The site on this target, an Mrr domain-containing type IV restriction endonuclease protein from a Thermoprotei archaeon, poses a problem of mixed chemistry. Its helices expose aromatic and aliphatic side chains beside small polar and acidic ones, and a nanobody has to lie across them all while reaching a neighboring loop and strand. The structures and binding effects described here are all computed, and none has been measured.

The target sequence is: MKNLVVDLVAQELLKRGLSVERSKSISGVSGVEHVFDVVGVKDGEVVLAVDCLEGLADQTSIVSLWLKLFDTEISKYVLVVAGEISSEAERMIEEFEIKVLSFSADDVDGFSRSFEELLEVL

The starting nanobody is: DVQLVESGGGLVQPGGSLRLSCAASESIAGVKYSAWYRQGPGEQRELVAVILNTGFIYYADSVKGRFTISRDNAKNMVYLLMSNLRPEDTAVYYCNRSRNIPWGQGTQVTVSS

In silico complex, binder last:
Amino acid sequence: MKNLVVDLVAQELLKRGLSVERSKSISGVSGVEHVFDVVGVKDGEVVLAVDCLEGLADQTSIVSLWLKLFDTEISKYVLVVAGEISSEAERMIEEFEIKVLSFSADDVDGFSRSFEELLEVL
Amino acid sequence: DVQLVESGGGLVQPGGSLRLSCAASESIAGVKYSAWYRQGPGEQRELVAVILNTGFIYYADSVKGRFTISRDNAKNMVYLLMSNLRPEDTAVYYCNRSRNIPWGQGTQVTVSS
């Protein structure tokens, strides 16, 4: 259930002083509406977008994600995976330079530390 | 700017097949992806299929196993082969090859019993 992951992400963004919006629709350059699971907002602007996956992140998930990022031009983005990433998806993530954080759903404290560290380098 | 023209739509009975075509006014060199979207009555435009220049493909769950996206770079064409069509596939179909290109008029697909 990705509700837990979304909640953890929202809490981390709030700790950093961002406003948080869930299931945020953002219009792409094409006019297509794209939904992000969580966005951090500062001064009325989206400064970070995050999607959350539970289970296996596979290549088809990354293709649709790439198009969404390309069309919306979101530059500050993290994909959070509570689970595994297939070998094909890993290659695509690397090729597309998508920032990813993966973790075990059993390690909430590890997630918080890793997410905070990732945000510091964004 | 590339202009895109969709064709190949029509009236077909459930279980039938159609092949949609997308012609581009310019060479597709440098284009990163080719996609098909559709828009049903009262609905927003939704992604149906994408093929990236790398060859990776995405299909929406509603069409997976029934639709096939392909391209012919020599002819500057993108195709959507639709098989086992259902009434729920009724929509105007649009191709897209760049986020900056105005949408074409699309091609109507109507599946009725």
């Amino acid at each position: 259930m990705k509700n837990l992951v979304v909640d953890l992400v929202a809490q981390e963004l709030l700790k950093r002083g961002l406003s948080v919006e869930r299931s945020k629709s953002i219009s792409g350059v094409s006019g297509v509406e794209h939904v992000f699971d969580v966005v951090g907002v500062k001064d009325g602007e989206v400064v970070l977008a995050v999607d959350c996956l539970e289970g296996l992140a596979d290549q088809t998930s990354i293709v649709s994600l790439w198009l969404k990022l390309f069309d919306t031009e979101i530059s500050k983005y993290v994909l959070v995976v509570a689970g595994e990433i297939s070998s094909e998806a890993e290659r695509m993530i690397e090729e597309f330079e998508i920032k990813v954080l993966s973790f075990s759903a059993d390690d909430v404290d590890g997630f918080s530390r890793s997410f905070e560290e990732l945000l510091e380098v964004l | 700017d590339v202009q895109l023209v969709e064709s190949g739509g029509g009236l077909v009975q459930p279980g039938g097949s159609l092949r949609l075509s997308c012609a581009a006014s310019e060479s597709i060199a440098g284009v990163k992806y080719s996609a098909w979207y559709r828009q049903g009555p009262g609905e927003q435009r939704e992604l149906v299929a994408v093929i990236l220049n790398t060859g990776f493909i995405y299909y929406a769950d509603s069409v997976k196993g029934r639709f096939t996206i392909s391209r012919d770079n020599a002819k500057n064409m993108v195709y959507l082969l639709m098989s086992n069509l259902r009434p729920e596939d009724t929509a105007v179909y649009y191709c897209n090859r760049s986020r900056n290109i105005p949408w074409g008029q699309g091609t109507q697909v109507t599946v009725s019993s």

Residues are numbered sequentially along each chain, without an antibody numbering scheme. Every change is made in the binder, and each variant is built from and compared with the running best, which at first is the starting design.

Problem. The binder's R99, in CDR3, lies against target V29, F70, D71 and E73, with a hydrogen bond to the F70 backbone and a salt bridge to E73. What does R99P do?

Solution. The variant is predicted to bind far worse, and the model cannot place it reliably on the target. Proline can make neither polar bond and it restricts the backbone, a trade that this version of the binder apparently cannot absorb.

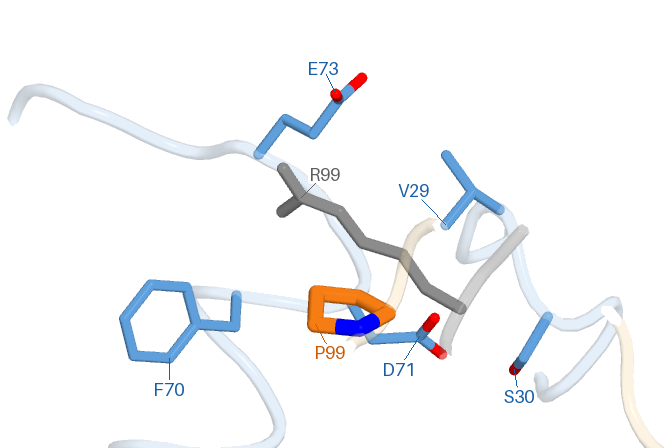
R99P near target V29, F70, D71 and E73, with the old side chain in gray, the new one in orange and target residues in blue. The close-ups each come from a single predicted structure, whose polar contacts are dashed; only those that persist from model to model count as bonds in the text.

Problem. The binder's Y33, in CDR1, rests against target W66, L67 and F70, while F56, in CDR2, meets target Q59 and M92. How does Y33V with F56L fare?

Solution. It underperforms in silico by a wide margin, with no dependable binding geometry. Both changes replace a ring with a smaller aliphatic group, which may leave hydrophobic surface uncovered, but their effects cannot be separated.

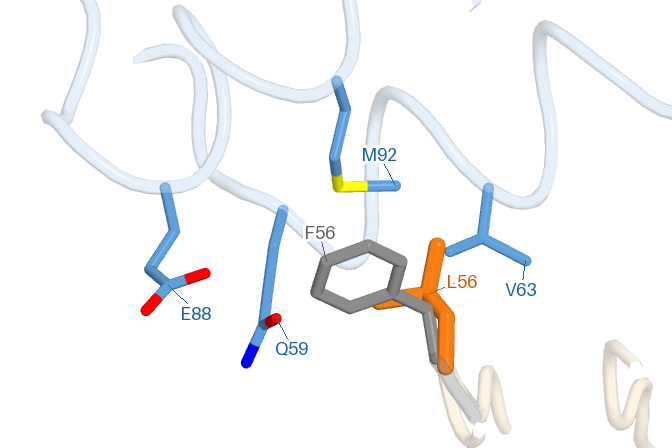
F56L, with the variant laid onto the earlier design's pose, near target Q59, V63, E88 and M92.

Problem. The binder's Y58, in CDR2, covers target T60, V63 and S64, and N100, in CDR3, only grazes target V29. What follows from Y58Q with N100F?

Solution. Predicted affinity is much lower, and the docking is uncertain. Glutamine may cover the helix less well than a ring, or phenylalanine may crowd CDR3.

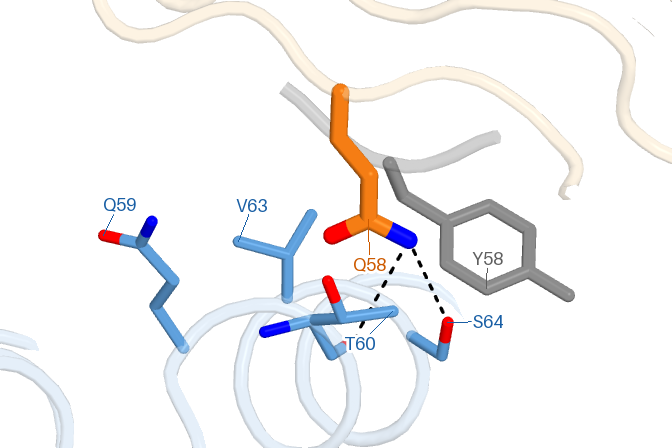
Y58Q beside target Q59, T60, V63 and S64.

Problem. The binder's F56 touches target Q59 and M92, and R99 makes its polar bonds to target F70 and E73. What if they become F56Q and R99N?

Solution. This variant scores far below the running best and finds no convincing position on the target. A polar amide is probably a poor partner for methionine, and asparagine lacks arginine's reach and charge. Either could account for the loss.

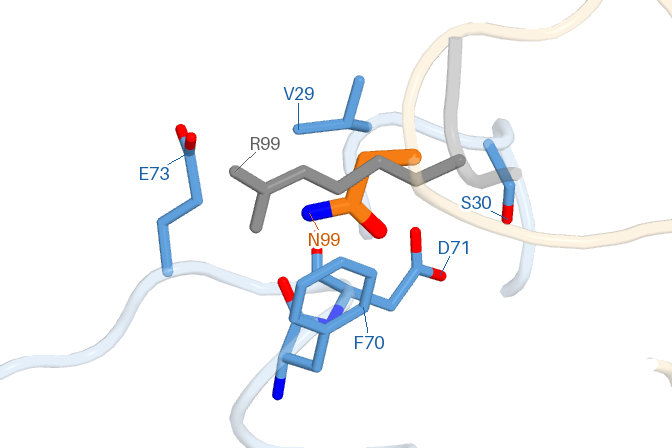
R99N, with the variant laid onto the earlier design's pose, near target V29, F70, D71 and E73.

Problem. The binder's N100 sits at the margin of the interface, just brushing target V29. How does N100I compare?

Solution. Predicted affinity increases, and this variant becomes the running best. I100 still only brushes V29. Elsewhere, the binder's F56 gains contact with target V63, and R99 no longer packs against target E73, although the salt bridge remains. The local contact does not explain the gain; the branched side chain may shape CDR3 so that the binder sits slightly differently.

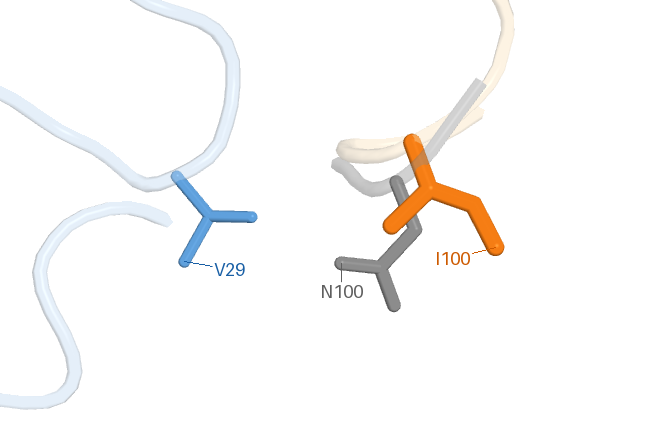
N100I next to target V29.

Problem. With I100 carried forward, the binder's L52, in CDR2, nestles against target V63, W66 and F96. What is the effect of L52Y?

Solution. The variant is predicted to bind much worse. Y52 touches W66 and hydrogen bonds to it, but the binder adopts a different pose, and this position loses V63 and F96. The larger ring probably does not fit where leucine did, and a new hydrogen bond does not compensate.

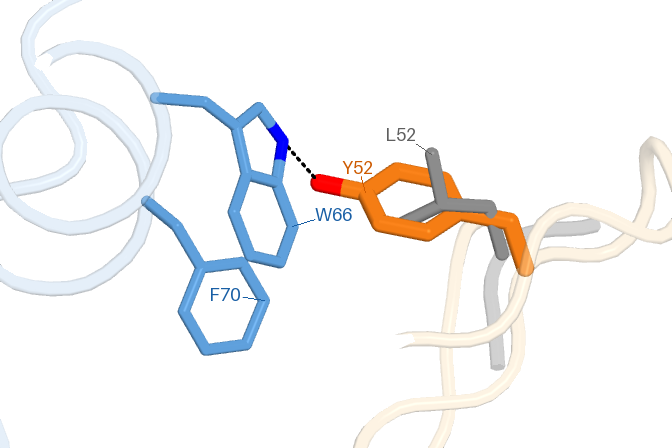
L52Y, with the old binder laid onto the new pose, near target W66 and F70.

Problem. The binder's R99 now lies against target V29, F70 and D71, retaining its bond to the F70 backbone and its salt bridge to E73. How does R99L fare?

Solution. Predicted affinity decreases sharply, and no trustworthy complex emerges. Leucine gives up both polar bonds, and hydrophobic character alone seems unable to replace them.

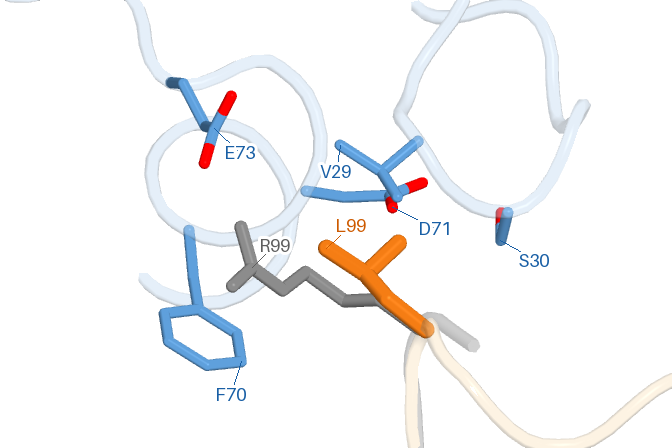
R99L, with the variant laid onto the earlier design's pose, near target V29, F70, D71 and E73.

Problem. The binder's F56 touches target Q59, V63 and M92, while R99 touches target V29, F70 and D71 and pairs with E73. What happens with F56I and R99P together?

Solution. The variant outperforms the running best in silico and replaces it. I56 keeps Q59, V63 and M92. P99 keeps V29, F70 and D71 without the hydrogen bond or salt bridge, and the binder's L52 loses target F96.

Arginine's polar bonds are therefore dispensable in this setting. Proline failed beside F56 and N100, so its value seems to depend on the rest of the binder. Perhaps a stiffer CDR3 and a smaller residue at 56 settle onto the target together.

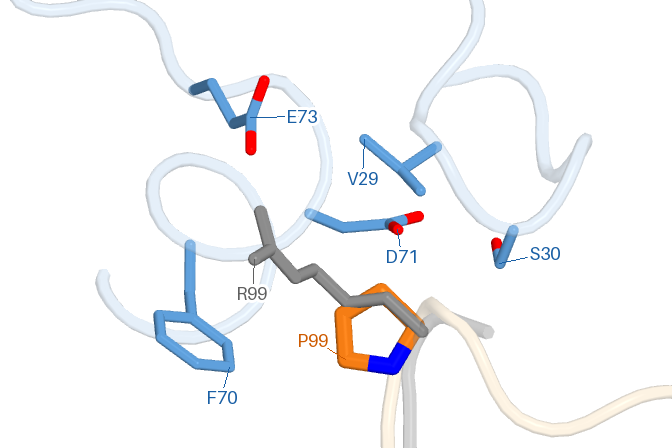
R99P among target V29, S30, F70, D71 and E73.

Problem. The running best now carries I56, P99 and I100. Its Y33 meets target W66, L67 and F70, and its L52 meets target V63 and W66. What do Y33D and L52D do?

Solution. Predicted affinity is far lower, with no reliable placement. Burying carboxylates against hydrophobic side chains strips away their water without offering a countercharge. That is a likely cause, though neither change is tested alone.

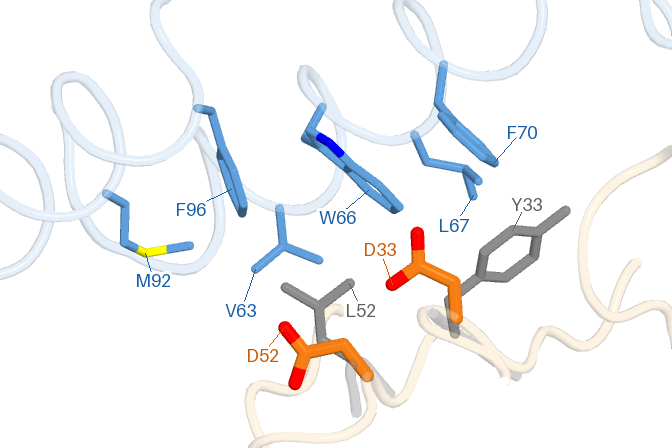
Y33D and L52D, with the variant laid onto the earlier design's pose, near target V63, W66, L67 and F70.

Problem. The binder's P99 sits against target V29, F70 and D71. How does P99G compare?

Solution. It scores far below the running best, and its orientation on the target is unresolved. Glycine removes the ring that made those contacts and frees the backbone, so both packing and loop shape may suffer.

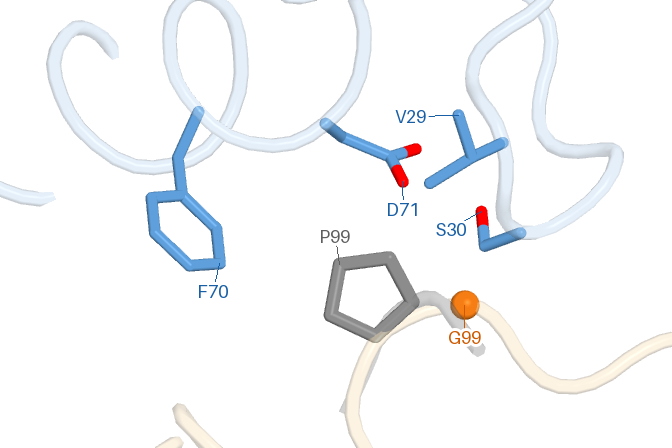
P99G beside target V29, S30, F70 and D71.

Problem. The binder's Y33 lies on target W66, L67 and F70, and I56 on target Q59, V63 and M92. What comes of Y33K with I56L?

Solution. A much weaker interaction is predicted, without a well-defined complex. Lysine brings a charge and a flexible chain to a hydrophobic patch, while leucine branches farther from the backbone than isoleucine. The variant cannot tell us which matters more.

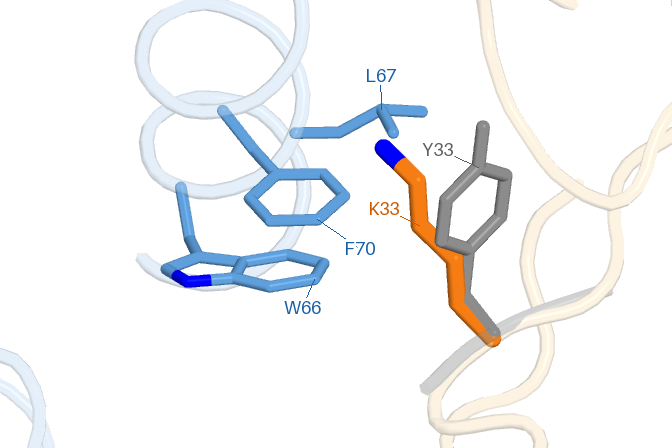
Y33K, with the variant laid onto the earlier design's pose, near target W66, L67 and F70.

Problem. Take the same binder positions, Y33 by target W66, L67 and F70 and I56 by target Q59, V63 and M92. How does Y33F with I56T fare?

Solution. It underperforms heavily in silico and cannot be docked with confidence. Phenylalanine keeps the ring but drops the hydroxyl, and threonine keeps the branching but is smaller and polar. No hydrogen bond from Y33 to the target is modelled, which makes threonine a plausible culprit, but the hydroxyl could matter in other ways.

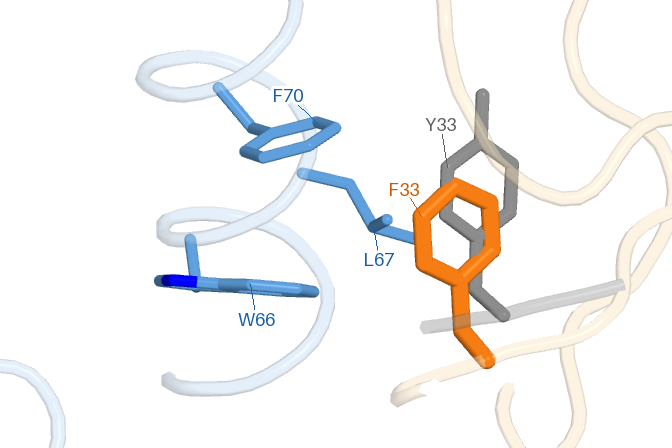
Y33F against target W66, L67 and F70.

Problem. The binder's K32, in CDR1, rests on target W66 and F70, and I57, in CDR2, makes glancing contact with target T60. What is the effect of K32L with I57L?

Solution. Predicted affinity is about the same, so the running best stays. L32 keeps W66 and F70, L57 skims T60 and V63, and the binder's V50 trades target L67 for V63. Lysine may contribute mainly through its carbon chain, which leucine can imitate, although the paired changes could also offset each other.

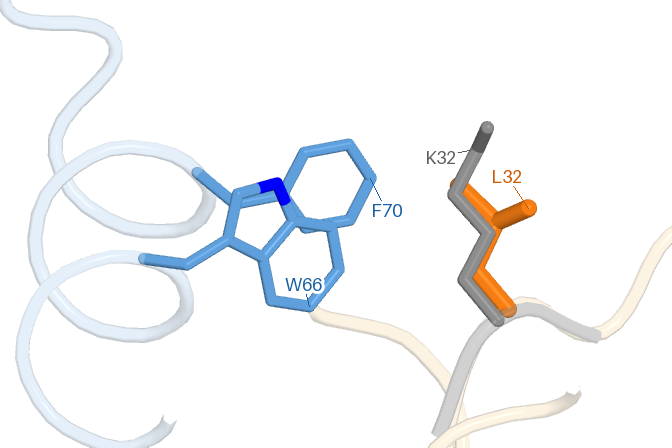
K32L beside target W66 and F70.

Problem. The binder's L52 lies against target V63 and W66. What does L52Q do?

Solution. The variant is predicted to bind far worse, with no settled pose. Glutamine is close to leucine in size, so its polar amide is the likely liability. Together with the tyrosine result, this suggests that the position needs a nonpolar side chain of moderate size.

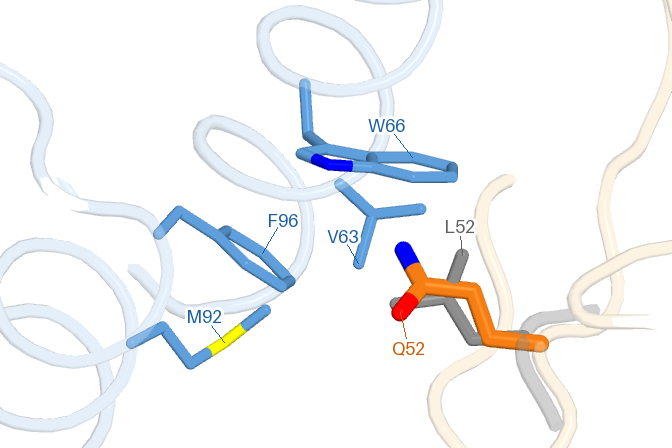
L52Q, with the variant laid onto the earlier design's pose, near target V63, W66, M92 and F96.

Problem. The binder's I56 contacts target Q59, V63 and M92. How does I56F, which restores the starting residue, compare?

Solution. Predicted affinity decreases steeply, and the placement becomes unreliable. This single change shows that isoleucine matters when P99 and I100 are present. Phenylalanine reached the same target residues in the design with R99 and I100, so contacts alone do not explain the result. Positions 56 and 99 appear to be coupled, perhaps through the way the whole binder seats itself.

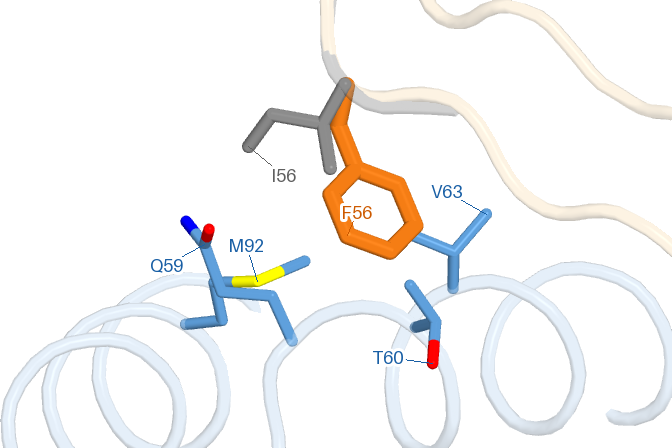
I56F, with the variant laid onto the earlier design's pose, near target Q59, T60, V63 and M92.

Problem. The binder's P99 meets target V29, F70 and D71. What happens with P99W?

Solution. This variant scores far below the running best and yields no credible arrangement with the target. Tryptophan is bulky and lacks proline's backbone constraint. Since glycine also fails, a particular shape seems to count for more than simply adding or removing volume.

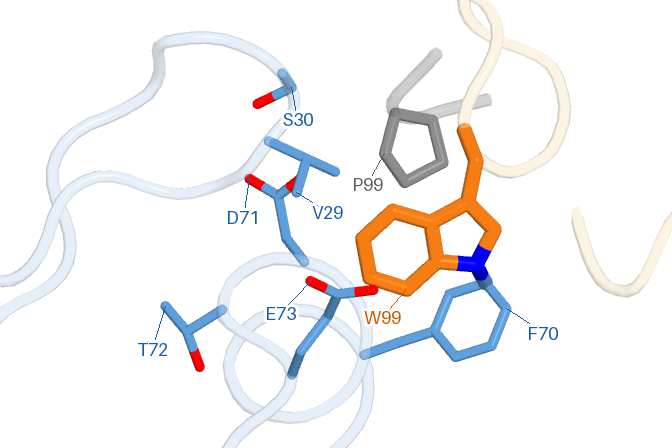
P99W near target V29, S30, F70, D71, T72 and E73.

Problem. The binder's Y58 spans target T60, V63 and S64. How does Y58K fare?

Solution. Its predicted affinity is much lower. K58 still touches T60 and S64 and adds a hydrogen bond to S64, but it loses V63. The broad ring probably covers this helix better than a narrow, charged chain, even one that makes a polar bond.

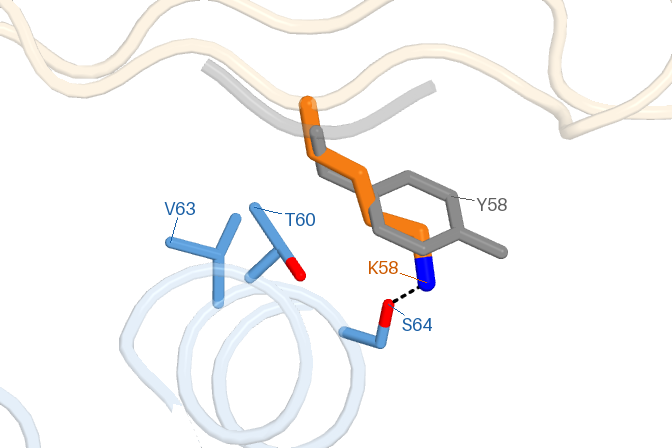
Y58K beside target T60, V63 and S64.

The best design overall carries F56I, R99P and N100I. It is predicted to bind far better than the starting nanobody, and its interface is modelled with confidence.

Its sequence is: DVQLVESGGGLVQPGGSLRLSCAASESIAGVKYSAWYRQGPGEQRELVAVILNTGIIYYADSVKGRFTISRDNAKNMVYLLMSNLRPEDTAVYYCNRSPIIPWGQGTQVTVSS

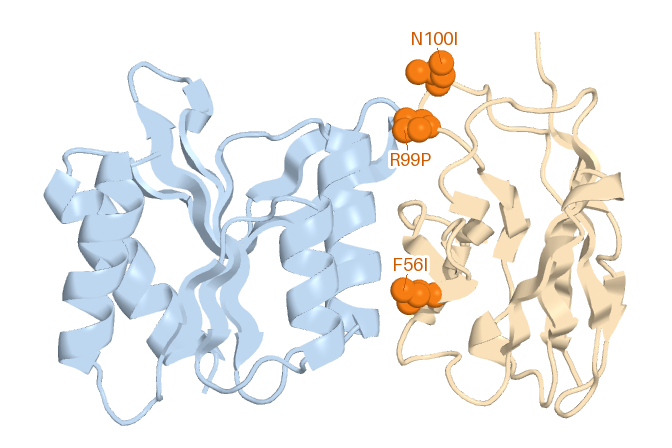
The final complex, with the target in pale blue, the binder in pale orange and the side chains that differ from the start as orange spheres.

The predictions favor close, largely nonpolar coverage of target V63, W66, L67 and F70. On the binder, that means a moderately sized aliphatic residue at 52 and tyrosine at 58. Tyrosine at 33 is also the safest choice, although it was only ever replaced alongside another change. Position 32 appears to accept either lysine or leucine against target W66 and F70.

Isoleucine at binder position 56, facing target Q59, V63 and M92, is favored together with proline at 99, facing target V29, F70 and D71. Isoleucine at 100 helps despite having little direct contact. The binder's framework supplies the remaining contacts, none of them varied: Y37 and W103 meet target V32, Q44 meets target E33, L47 joins CDR2's V50 against target L67, and W103 hydrogen bonds to the backbone of target S30.

The predictions disfavor polar or oversized side chains at binder position 52, lysine at 58, glycine, leucine or tryptophan at 99 in the settings tried, and proline at 99 combined with phenylalanine at 56. Above all, they favor preserving the fit against the hydrophobic patch over trading it for a new hydrogen bond.